Reading a nanobody interface on a LytTr DNA-binding domain

The starting design is a nanobody (VHH) of 115 residues, modelled with all three CDR loops against a LytTr DNA-binding domain protein from Prevotellaceae. The target sequence may be just one domain of that protein.

Target sequence: MENKLCFSVYGELYVVDLDRMLYFEADDHYTHVYYSSGTHFMIPFGLAKVEAALSNKGRAGDAFLRLGRKYIVNIRRVFHVNAVKQVAVLADDHGTNYTLRLPKPVLRMLMEDISGKPQITTTQS

Starting nanobody: QLQLVESGGGLVQAGGSMRLSCAASRNIFSLILGWHRQAPGKQRELVAKIFGRNTYYADSVKGRFTISRDNTKNTVYLQMNSLKVEDTAVYYCAAVDFFPAKRYWGQGTQVTVSS

This is the structural model for those sequences.
């Protein structure tokens, strides 16, 4: 189960396949799970618990970033980032785009640090 | 809050090797981690960074330096081989968090390479 995230709650087991992940979205005490197949379901655990579980998966969890309050994103699926319009765009396996609204500071840092270029040290203001 | 504490610096002869460590005060899983350096009279520059499975190196250190991390120890490392006098600098550990969106710095550790 190295690529699976498992959550147990009274008589139930939720199994999330990390190989299929597009992104997680917070919804109060629940988390929406969006797969690259287009499948969407909810789990009765908040995003903080999902983040904690991912941190224990070592290499399988390496592609996931907590982007702001609302999202944990498989960054391998990010197609486009526009800090001015405050969006990150992911695509599923069928070419459907998912547009996530994110704070400008989060997107600026993502663009700076995921571009692959060496950077001169800067302070975000 | 995130605290970063560097260690492992010191004096080394040219051609030698040294390993820097940076201990973080919390889980480093979702952070972009890196090493920067600042030589006397120069601007701080990125040396290496690690994000997921991706590593990035300044051209001046490529093939000689290796960044790595151990999530279970909340520690990031810089292995420096084939050191040159021009590698002499204060080396800073850095981390980027996206919740909240913030960049963190360690205090720095001096590396001095003698000829």
């Amino acid at each position: 189960m190295e690529n699976k995230l498992c959550f147990s709650v009274y008589g139930e087991l939720y199994v999330v396949d990390l190989d299929r992940m597009l992104y997680f979205e917070a919804d109060d005490h629940y988390t929406h799970v969006y797969y690259s197949s287009g499948t969407h379901f909810m789990i009765p655990f908040g995003l903080a618990k999902v983040e904690a579980a991912l941190s224990n998966k070592g290499r399988a969890g390496d592609a996931f970033l907590r982007l702001g309050r609302k999202y944990i994103v498989n960054i391998r699926r990010v197609f486009h980032v526009n800090a001015v319009k405050q969006v990150a765009v992911l695509a599923d396996d069928h070419g459907t785009n998912y547009t996530l609204r994110l704070p400008k500071p989060v997107l600026r840092m993502l663009m700076e640090d995921i571009s692959g270029k060496p950077q001169i040290t800067t302070t975000q203001s | 809050q995130l605290q970063l504490v560097e260690s492992g610096g010191g004096l080394v002869q040219a051609g030698g090797s040294m390993r820097l460590s940076c201990a973080a005060s919390r889980n480093i899983f979702s952070l972009i981690l890196g090493w920067h350096r600042q030589a006397p009279g120069k601007q701080r520059e990125l040396v290496a960074k690690i994000f997921g499975r991706n590593t990035y190196y300044a051209d001046s250190v490529k093939g000689r330096f290796t960044i790595s991390r151990d999530n279970t120890k909340n520690t990031v490392y810089l292995q420096m081989n084939s050191l040159k006098v021009e590698d002499t600098a204060v080396y800073y550990c850095a981390a980027v968090d996206f919740f909240p969106a913030k960049r963190y710095w360690g205090q720095g550790t001096q590396v001095t390479v003698s000829s």

All structures and binding outcomes here are computational estimates, and none has been measured. Numbering is sequential along each chain, not by an antibody scheme.

In CDR3, Phe98 lies against a hydrophobic patch of target Leu65, Leu67, Val106, Met109 and Leu110, while Arg103 forms salt bridges with target Glu112 and Asp113. In CDR2, Phe51 meets target Leu65, Ile75 and Ile114, and Lys49 hydrogen bonds to the backbone of target Asp113. CDR1 rests Phe29 on target Leu54, Ser55 and Gly61. Each mutant is made from and compared with the template, the best design so far.

What happens with Ile32Leu + Phe98Thr + Arg103Met? The mutant is a poorer predicted binder. It has no reliable pose, so its contacts are unknown. Threonine offers the hydrophobic patch less surface, methionine cannot form salt bridges, and leucine reshapes a side chain that touched target Asp113. Any of these could contribute.

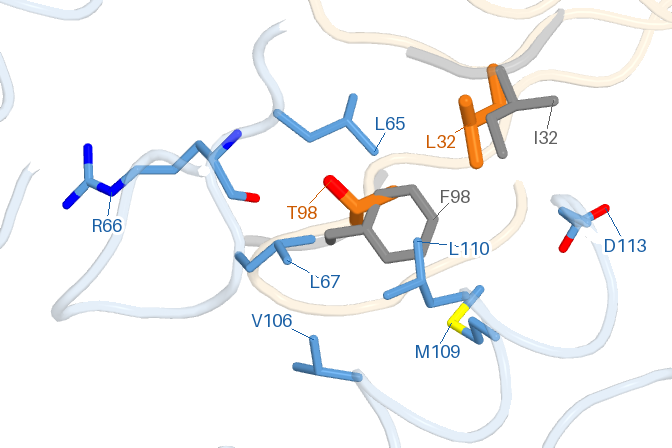
Phe98Thr + Ile32Leu laid onto the template's pose, with old side chains gray, new ones orange and target residues, including Leu65, Met109 and Asp113, blue. Here and below, any dashes link polar atoms that lie close in one sampled model; the discussion ignores those that don't recur across predictions.

How does Phe98Leu fare alone? It gives a poorer predicted binder, with no dependable placement. Leucine is hydrophobic but smaller than phenylalanine, so in this template it may cover the patch less well.

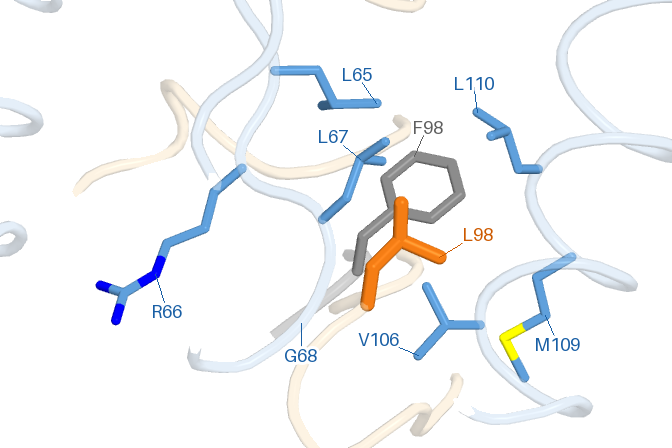
Phe98Leu among target Leu65, Leu67, Val106, Met109 and Leu110.

What does Ser30Gly + Phe99Arg do? Predicted binding is about the same, and the template stays. Binder Ser30 only grazes the target here, whereas Phe99 lies against target Arg66, Gly68 and Arg69. The mutant's pose is uncertain, so contacts cannot explain the tie.

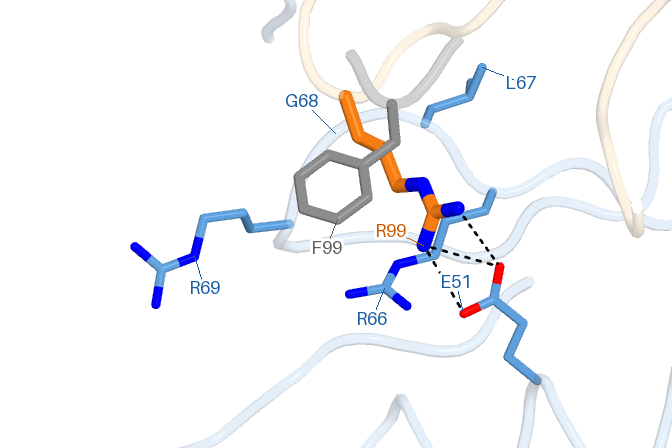
Phe99Arg beside target Arg66, Gly68 and Arg69.

What follows from Arg53Trp? This is a better predicted binder and becomes the template. Binder Arg53 sat near the positive charges of target Arg59 and Arg76, while the neutral tryptophan rests on target Ala63 and Arg76, probably trading repulsion for packing. CDR1 also adjusts: Phe29 exchanges target Gly61 for Glu51, and Ser30 now meets target Leu65 and hydrogen bonds to the backbone of target Arg66.

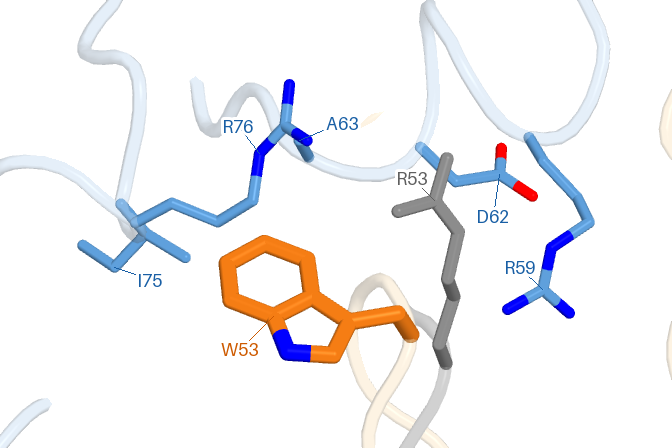
Arg53Trp near target Arg59, Ala63 and Arg76.

How does Trp53Thr + Phe98Leu compare? It is a far poorer predicted binder and cannot be placed reliably. Both substitutions remove aromatic rings, one from target Ala63 and Arg76 and the other from the hydrophobic patch. Lost packing is a plausible cause, though their shares cannot be separated.

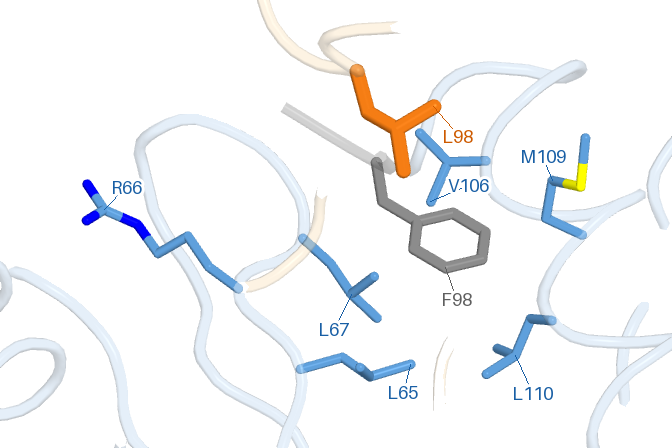
Phe98Leu with target Leu65, Leu67, Met109 and Leu110.

What about Ser30Gly + Tyr56Lys? The pair makes a poorer predicted binder. Binder Gly30 loses serine's hydrogen bond and only brushes target Phe64, Leu65 and Arg66. Binder position 56 hardly reaches target Gly116 with either side chain, so the contacts point toward the serine without isolating it.

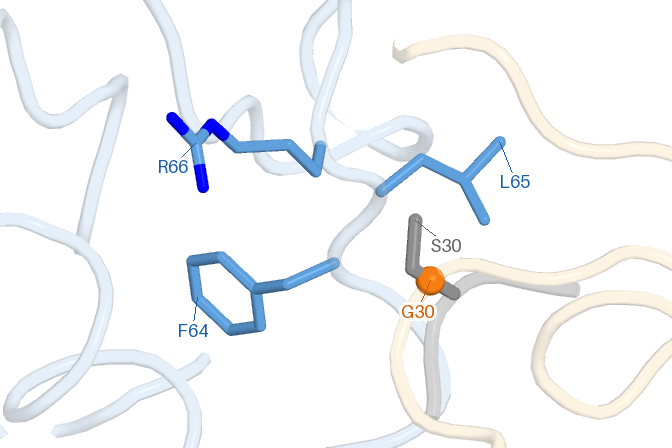
Ser30Gly beside target Phe64, Leu65 and Arg66.

What does Phe99Arg do by itself? A far poorer predicted binder results, with no trustworthy pose. The substitution removes a ring lying along target Arg66, Gly68 and Arg69 and adds a positive charge. The loop in this template may be unable to accommodate that charge near the target's arginines.

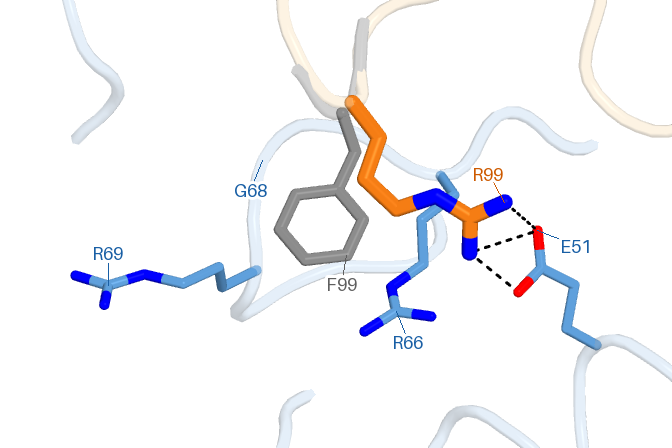
Phe99Arg with target Glu51, Arg66, Gly68 and Arg69.

And Ser30Gly by itself? The mutant is a poorer predicted binder. Close contact with target Leu65 and Arg66 goes, along with the hydrogen bond to the latter's backbone. Serine's small hydroxyl side chain seems well suited to fastening CDR1 to this strand, and glycine may also loosen the loop.

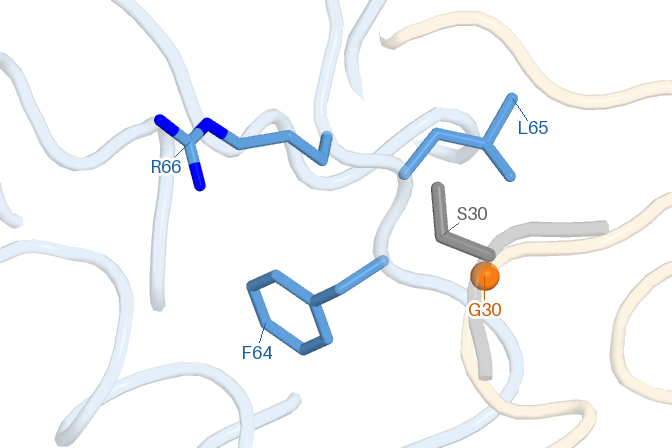
Ser30Gly next to target Phe64, Leu65 and Arg66.

Where does Ser30Gly + Phe51Ile + Phe98Leu land? It is a poorer predicted binder whose pose is unresolved. It removes the serine hydroxyl and shrinks the side chains facing target Ile114 and the hydrophobic patch. Ser30Gly and Phe98Leu have each been unfavorable alone, so little can be inferred about Phe51Ile.

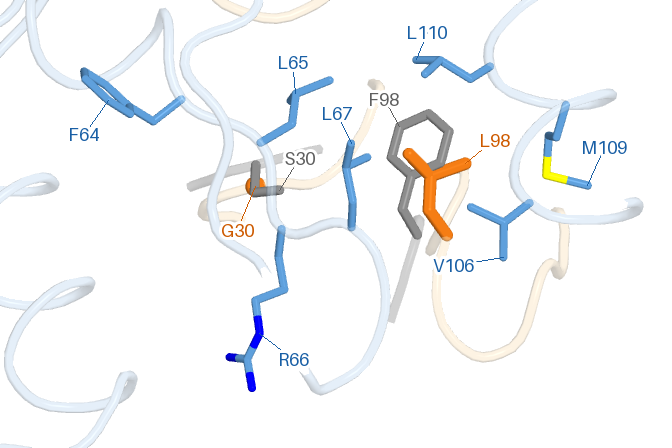
Phe98Leu + Ser30Gly near target Leu65, Arg66, Leu67 and Met109.

What comes of Lys49Glu + Phe51Leu? This is a far poorer predicted binder, without a credible pose. Glutamate cannot donate lysine's hydrogen bond to the backbone of target Asp113, and it may be repelled by that acidic stretch. The binder also loses the ring against target Ile114, so charge need not be the whole cause.

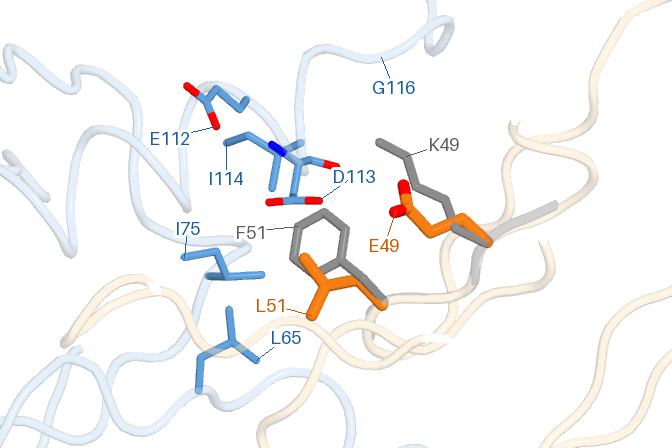
Lys49Glu + Phe51Leu laid onto the template's pose near target Glu112, Asp113 and Ile114.

How does Phe98Met + Ala101Ile turn out? It yields a poorer predicted binder, and the pose shifts. Binder Met98 keeps target Val106 and Met109 but loses Leu65, Leu67, Leu110 and the backbone hydrogen bond with Gly68. Binder Ile101 keeps target Pro105 but loses Val106. Binder Lys49 trades its hydrogen bond for a salt bridge with target Glu112. Together the substitutions appear to pull CDR3 off the target strand.

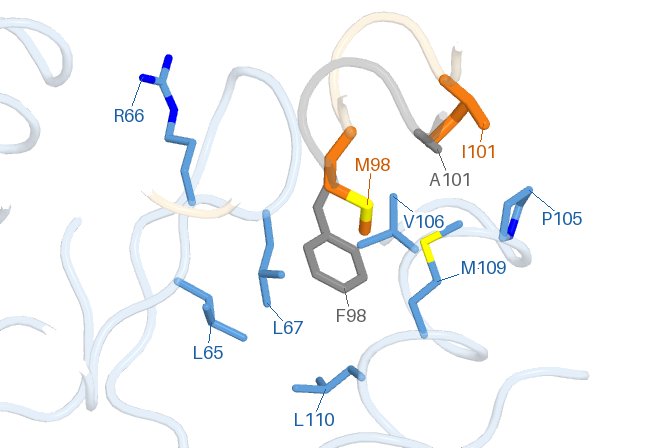
Phe98Met + Ala101Ile among target Leu67, Pro105, Val106 and Met109.

What is the effect of Ser30Tyr + Lys102Phe? The mutant is a far poorer predicted binder, and its placement is uncertain. Tyrosine may be too large for the spot where serine bonds to target Arg66. Binder Lys102 only skims target Met109, though its replacement could matter too.

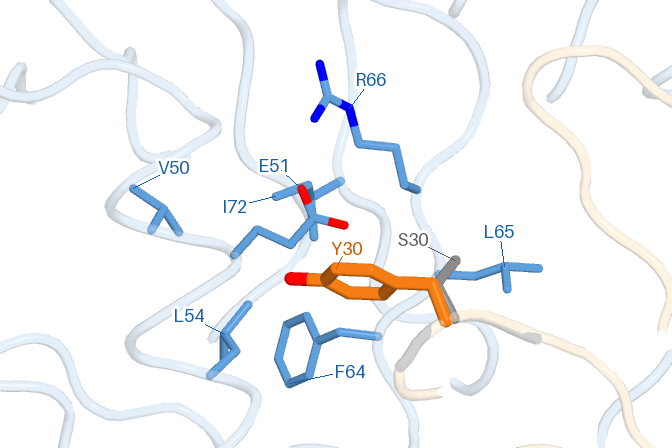
Ser30Tyr near target Glu51, Phe64, Leu65 and Arg66.

What happens with Phe51Ile + Trp53Thr? The pair gives a better predicted binder and is carried forward. Binder Ile51 preserves the contact with target Ile114. Binder Thr53 keeps target Ala63, leaves Arg76 and reaches Arg59 and Asp62, polar neighbors that plausibly suit a small, uncharged hydroxyl side chain. Both substitutions appeared in poorer mutants containing Phe98Leu, so their value seems to depend on what accompanies them.

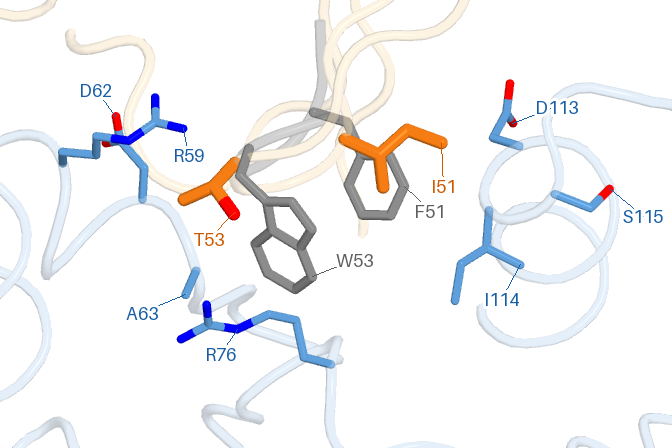
Trp53Thr + Phe51Ile with target Arg59, Asp62, Ala63 and Ile114.

How does Ile28Leu + Phe99Arg + Pro100Ile fare? It is a better predicted binder and the new template. Binder Arg99 lacks the ring's packing against target Gly68 and Arg69, but stays on target Arg66 and gains a backbone-to-backbone hydrogen bond with it, despite the nearby positive charges. Binder positions 28 and 100 make no stable target contact before or after. Phe99Arg alone was very unfavorable earlier, so replacing the rigid proline may let the loop pair with the strand, although no mutant isolates this.

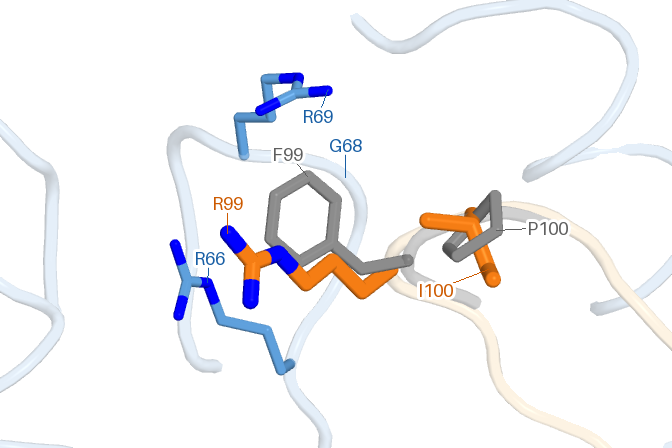
Phe99Arg + Pro100Ile beside target Arg66, Gly68 and Arg69.

What does Ser30Gly do in this template? It makes a far poorer predicted binder. The hydrogen bond to target Arg66 disappears, and binder Thr53 loses target Asp62. Binder Arg99 gains contact with target Gly68, apparently too little to offset a looser CDR1.

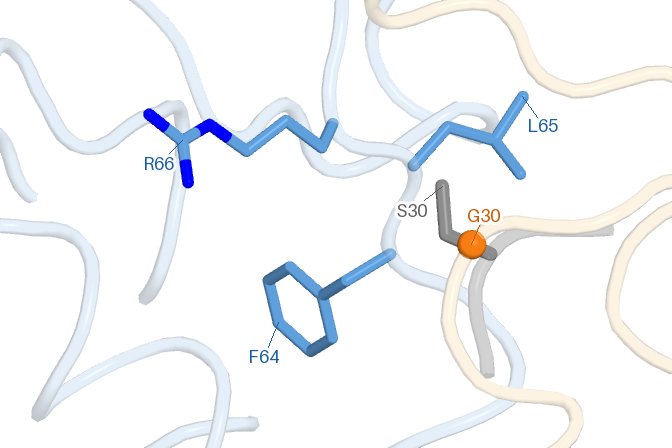
Ser30Gly with target Phe64, Leu65 and Arg66.

What about Ile51Val + Phe98Leu? The result is a better predicted binder, and both substitutions are kept. Binder Leu98 holds target Leu67, Met109 and Leu110 and the backbone hydrogen bond with Gly68. It gives up target Leu65, which binder Ile32 now meets, while binder Val51 only grazes target Asp113 and Ile114. Phe98Leu was unfavorable in the starting design, so the remodelled loops may suit smaller side chains, but the contacts do not fully explain the gain.

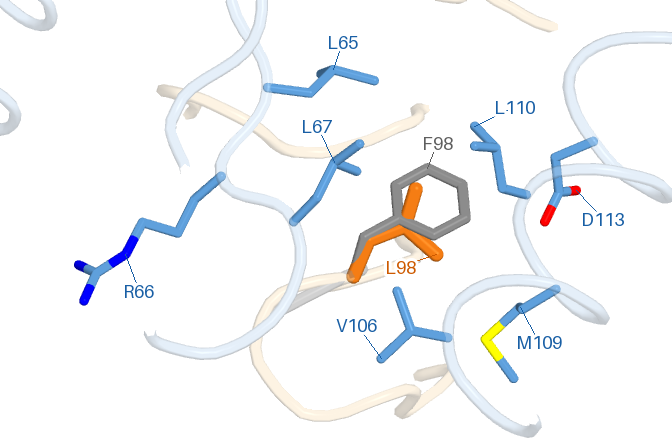
Phe98Leu amid target Leu65, Leu67, Met109 and Leu110.

What follows from Arg99Asn? This mutant is a poorer predicted binder. Asparagine removes the like charge near target Arg69 and keeps the backbone bond with target Arg66, but no longer rests on target Gly68. Binder Leu98 also loses its hydrogen bond to that glycine, and binder Ile32 leaves target Leu65. Arginine's long side chain may help seat this loop enough to outweigh its charge.

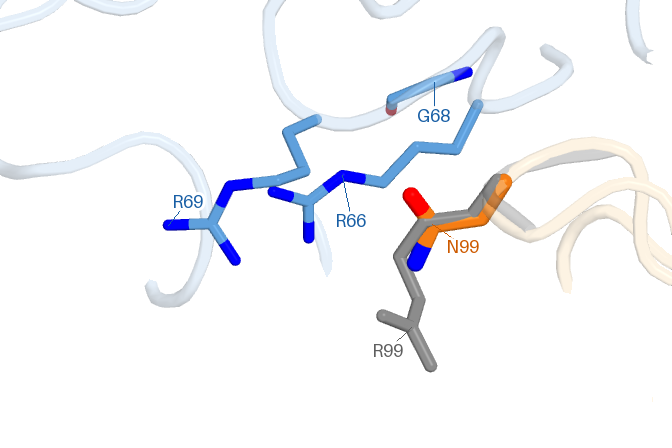
Arg99Asn beside target Arg66, Gly68 and Arg69.

How does Ser30Gly fare with binder Val51 and Leu98 in place? It gives a poorer predicted binder. Glycine again loses the hydrogen bond to target Arg66 and barely reaches the strand. A new contact between binder Phe29 and target Ile72 does not appear to compensate.

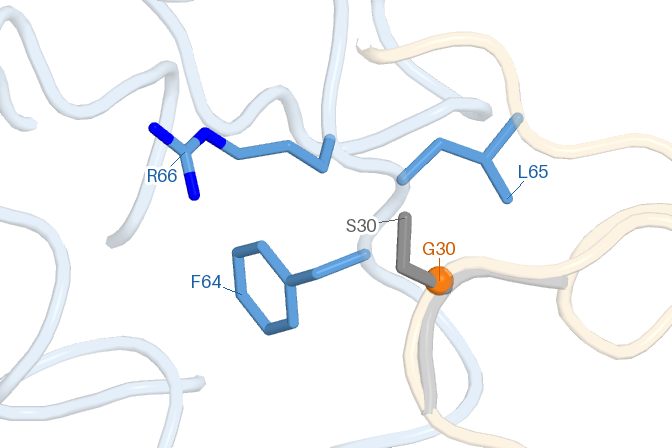
Ser30Gly near target Phe64, Leu65 and Arg66.

What comes of Val51Tyr + Ala101Ile? It is a far poorer predicted binder. Binder Tyr51 presses against target Ile114 and hydrogen bonds to its backbone, and binder Ile101 adds target Met109 to Pro105 and Val106. Yet binder Ile32 loses target Leu65, and binder Thr53 loses target Arg59 and Asp62. The added bulk may win local contacts while propping the rest of the interface apart.

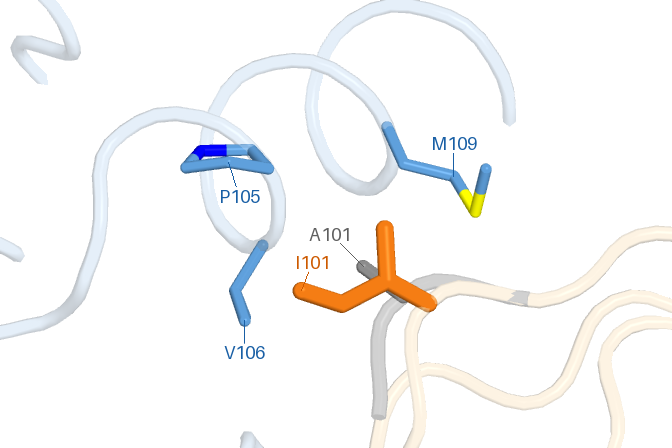
Ala101Ile against target Pro105, Val106 and Met109.

The best design overall is the template carrying Ile28Leu + Phe51Val + Arg53Thr + Phe98Leu + Phe99Arg + Pro100Ile. It is a far better predicted binder than the start, and its interface is modelled with confidence.

Final nanobody: QLQLVESGGGLVQAGGSMRLSCAASRNLFSLILGWHRQAPGKQRELVAKIVGTNTYYADSVKGRFTISRDNTKNTVYLQMNSLKVEDTAVYYCAAVDLRIAKRYWGQGTQVTVSS

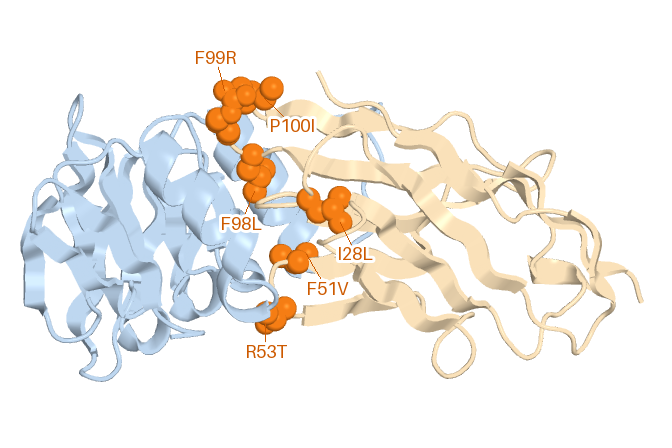
The final complex, with the target pale blue, the binder pale orange and side chains that differ from the start as orange spheres.

The predictions favor a binder that hydrogen bonds to the target's backbone around Arg66 and Gly68. Binder Ser30 does this from CDR1 and is the best-supported choice, since every mutant replacing it fares worse once that bond has formed. Binder positions 98 and 99 do it from CDR3. Position 98 also needs a hydrophobic side chain against target Leu67, Met109 and Leu110, with phenylalanine favored in the starting design and leucine accepted later alongside Val51. At binder position 99, arginine is favored over asparagine, but it figures in a gain over phenylalanine only together with Leu28 and Ile100.

In CDR2, the predictions favor an uncharged residue at 53, near target Arg59 and Arg76, with threonine working alongside a compact aliphatic residue at 51. Around this core, binder Phe29 covers target Leu54 and Phe64, binder Ile32 and Val96 meet target Leu65 and Met109 respectively, and binder Ala101 fits against target Pro105 and Val106. The binder's positive Lys49 and Arg103 engage target Asp113, and its framework Arg69 and Asn71 engage target Asp62, though none of these surrounding positions is tested alone.

The predictions argue against glycine at binder position 30 and, less directly because the substitutions come in combinations, against tyrosine at 30 or 51, a negative charge at 49, threonine or methionine at 98, and isoleucine at 101. They favor side chains sized to let all three loops sit on the target together.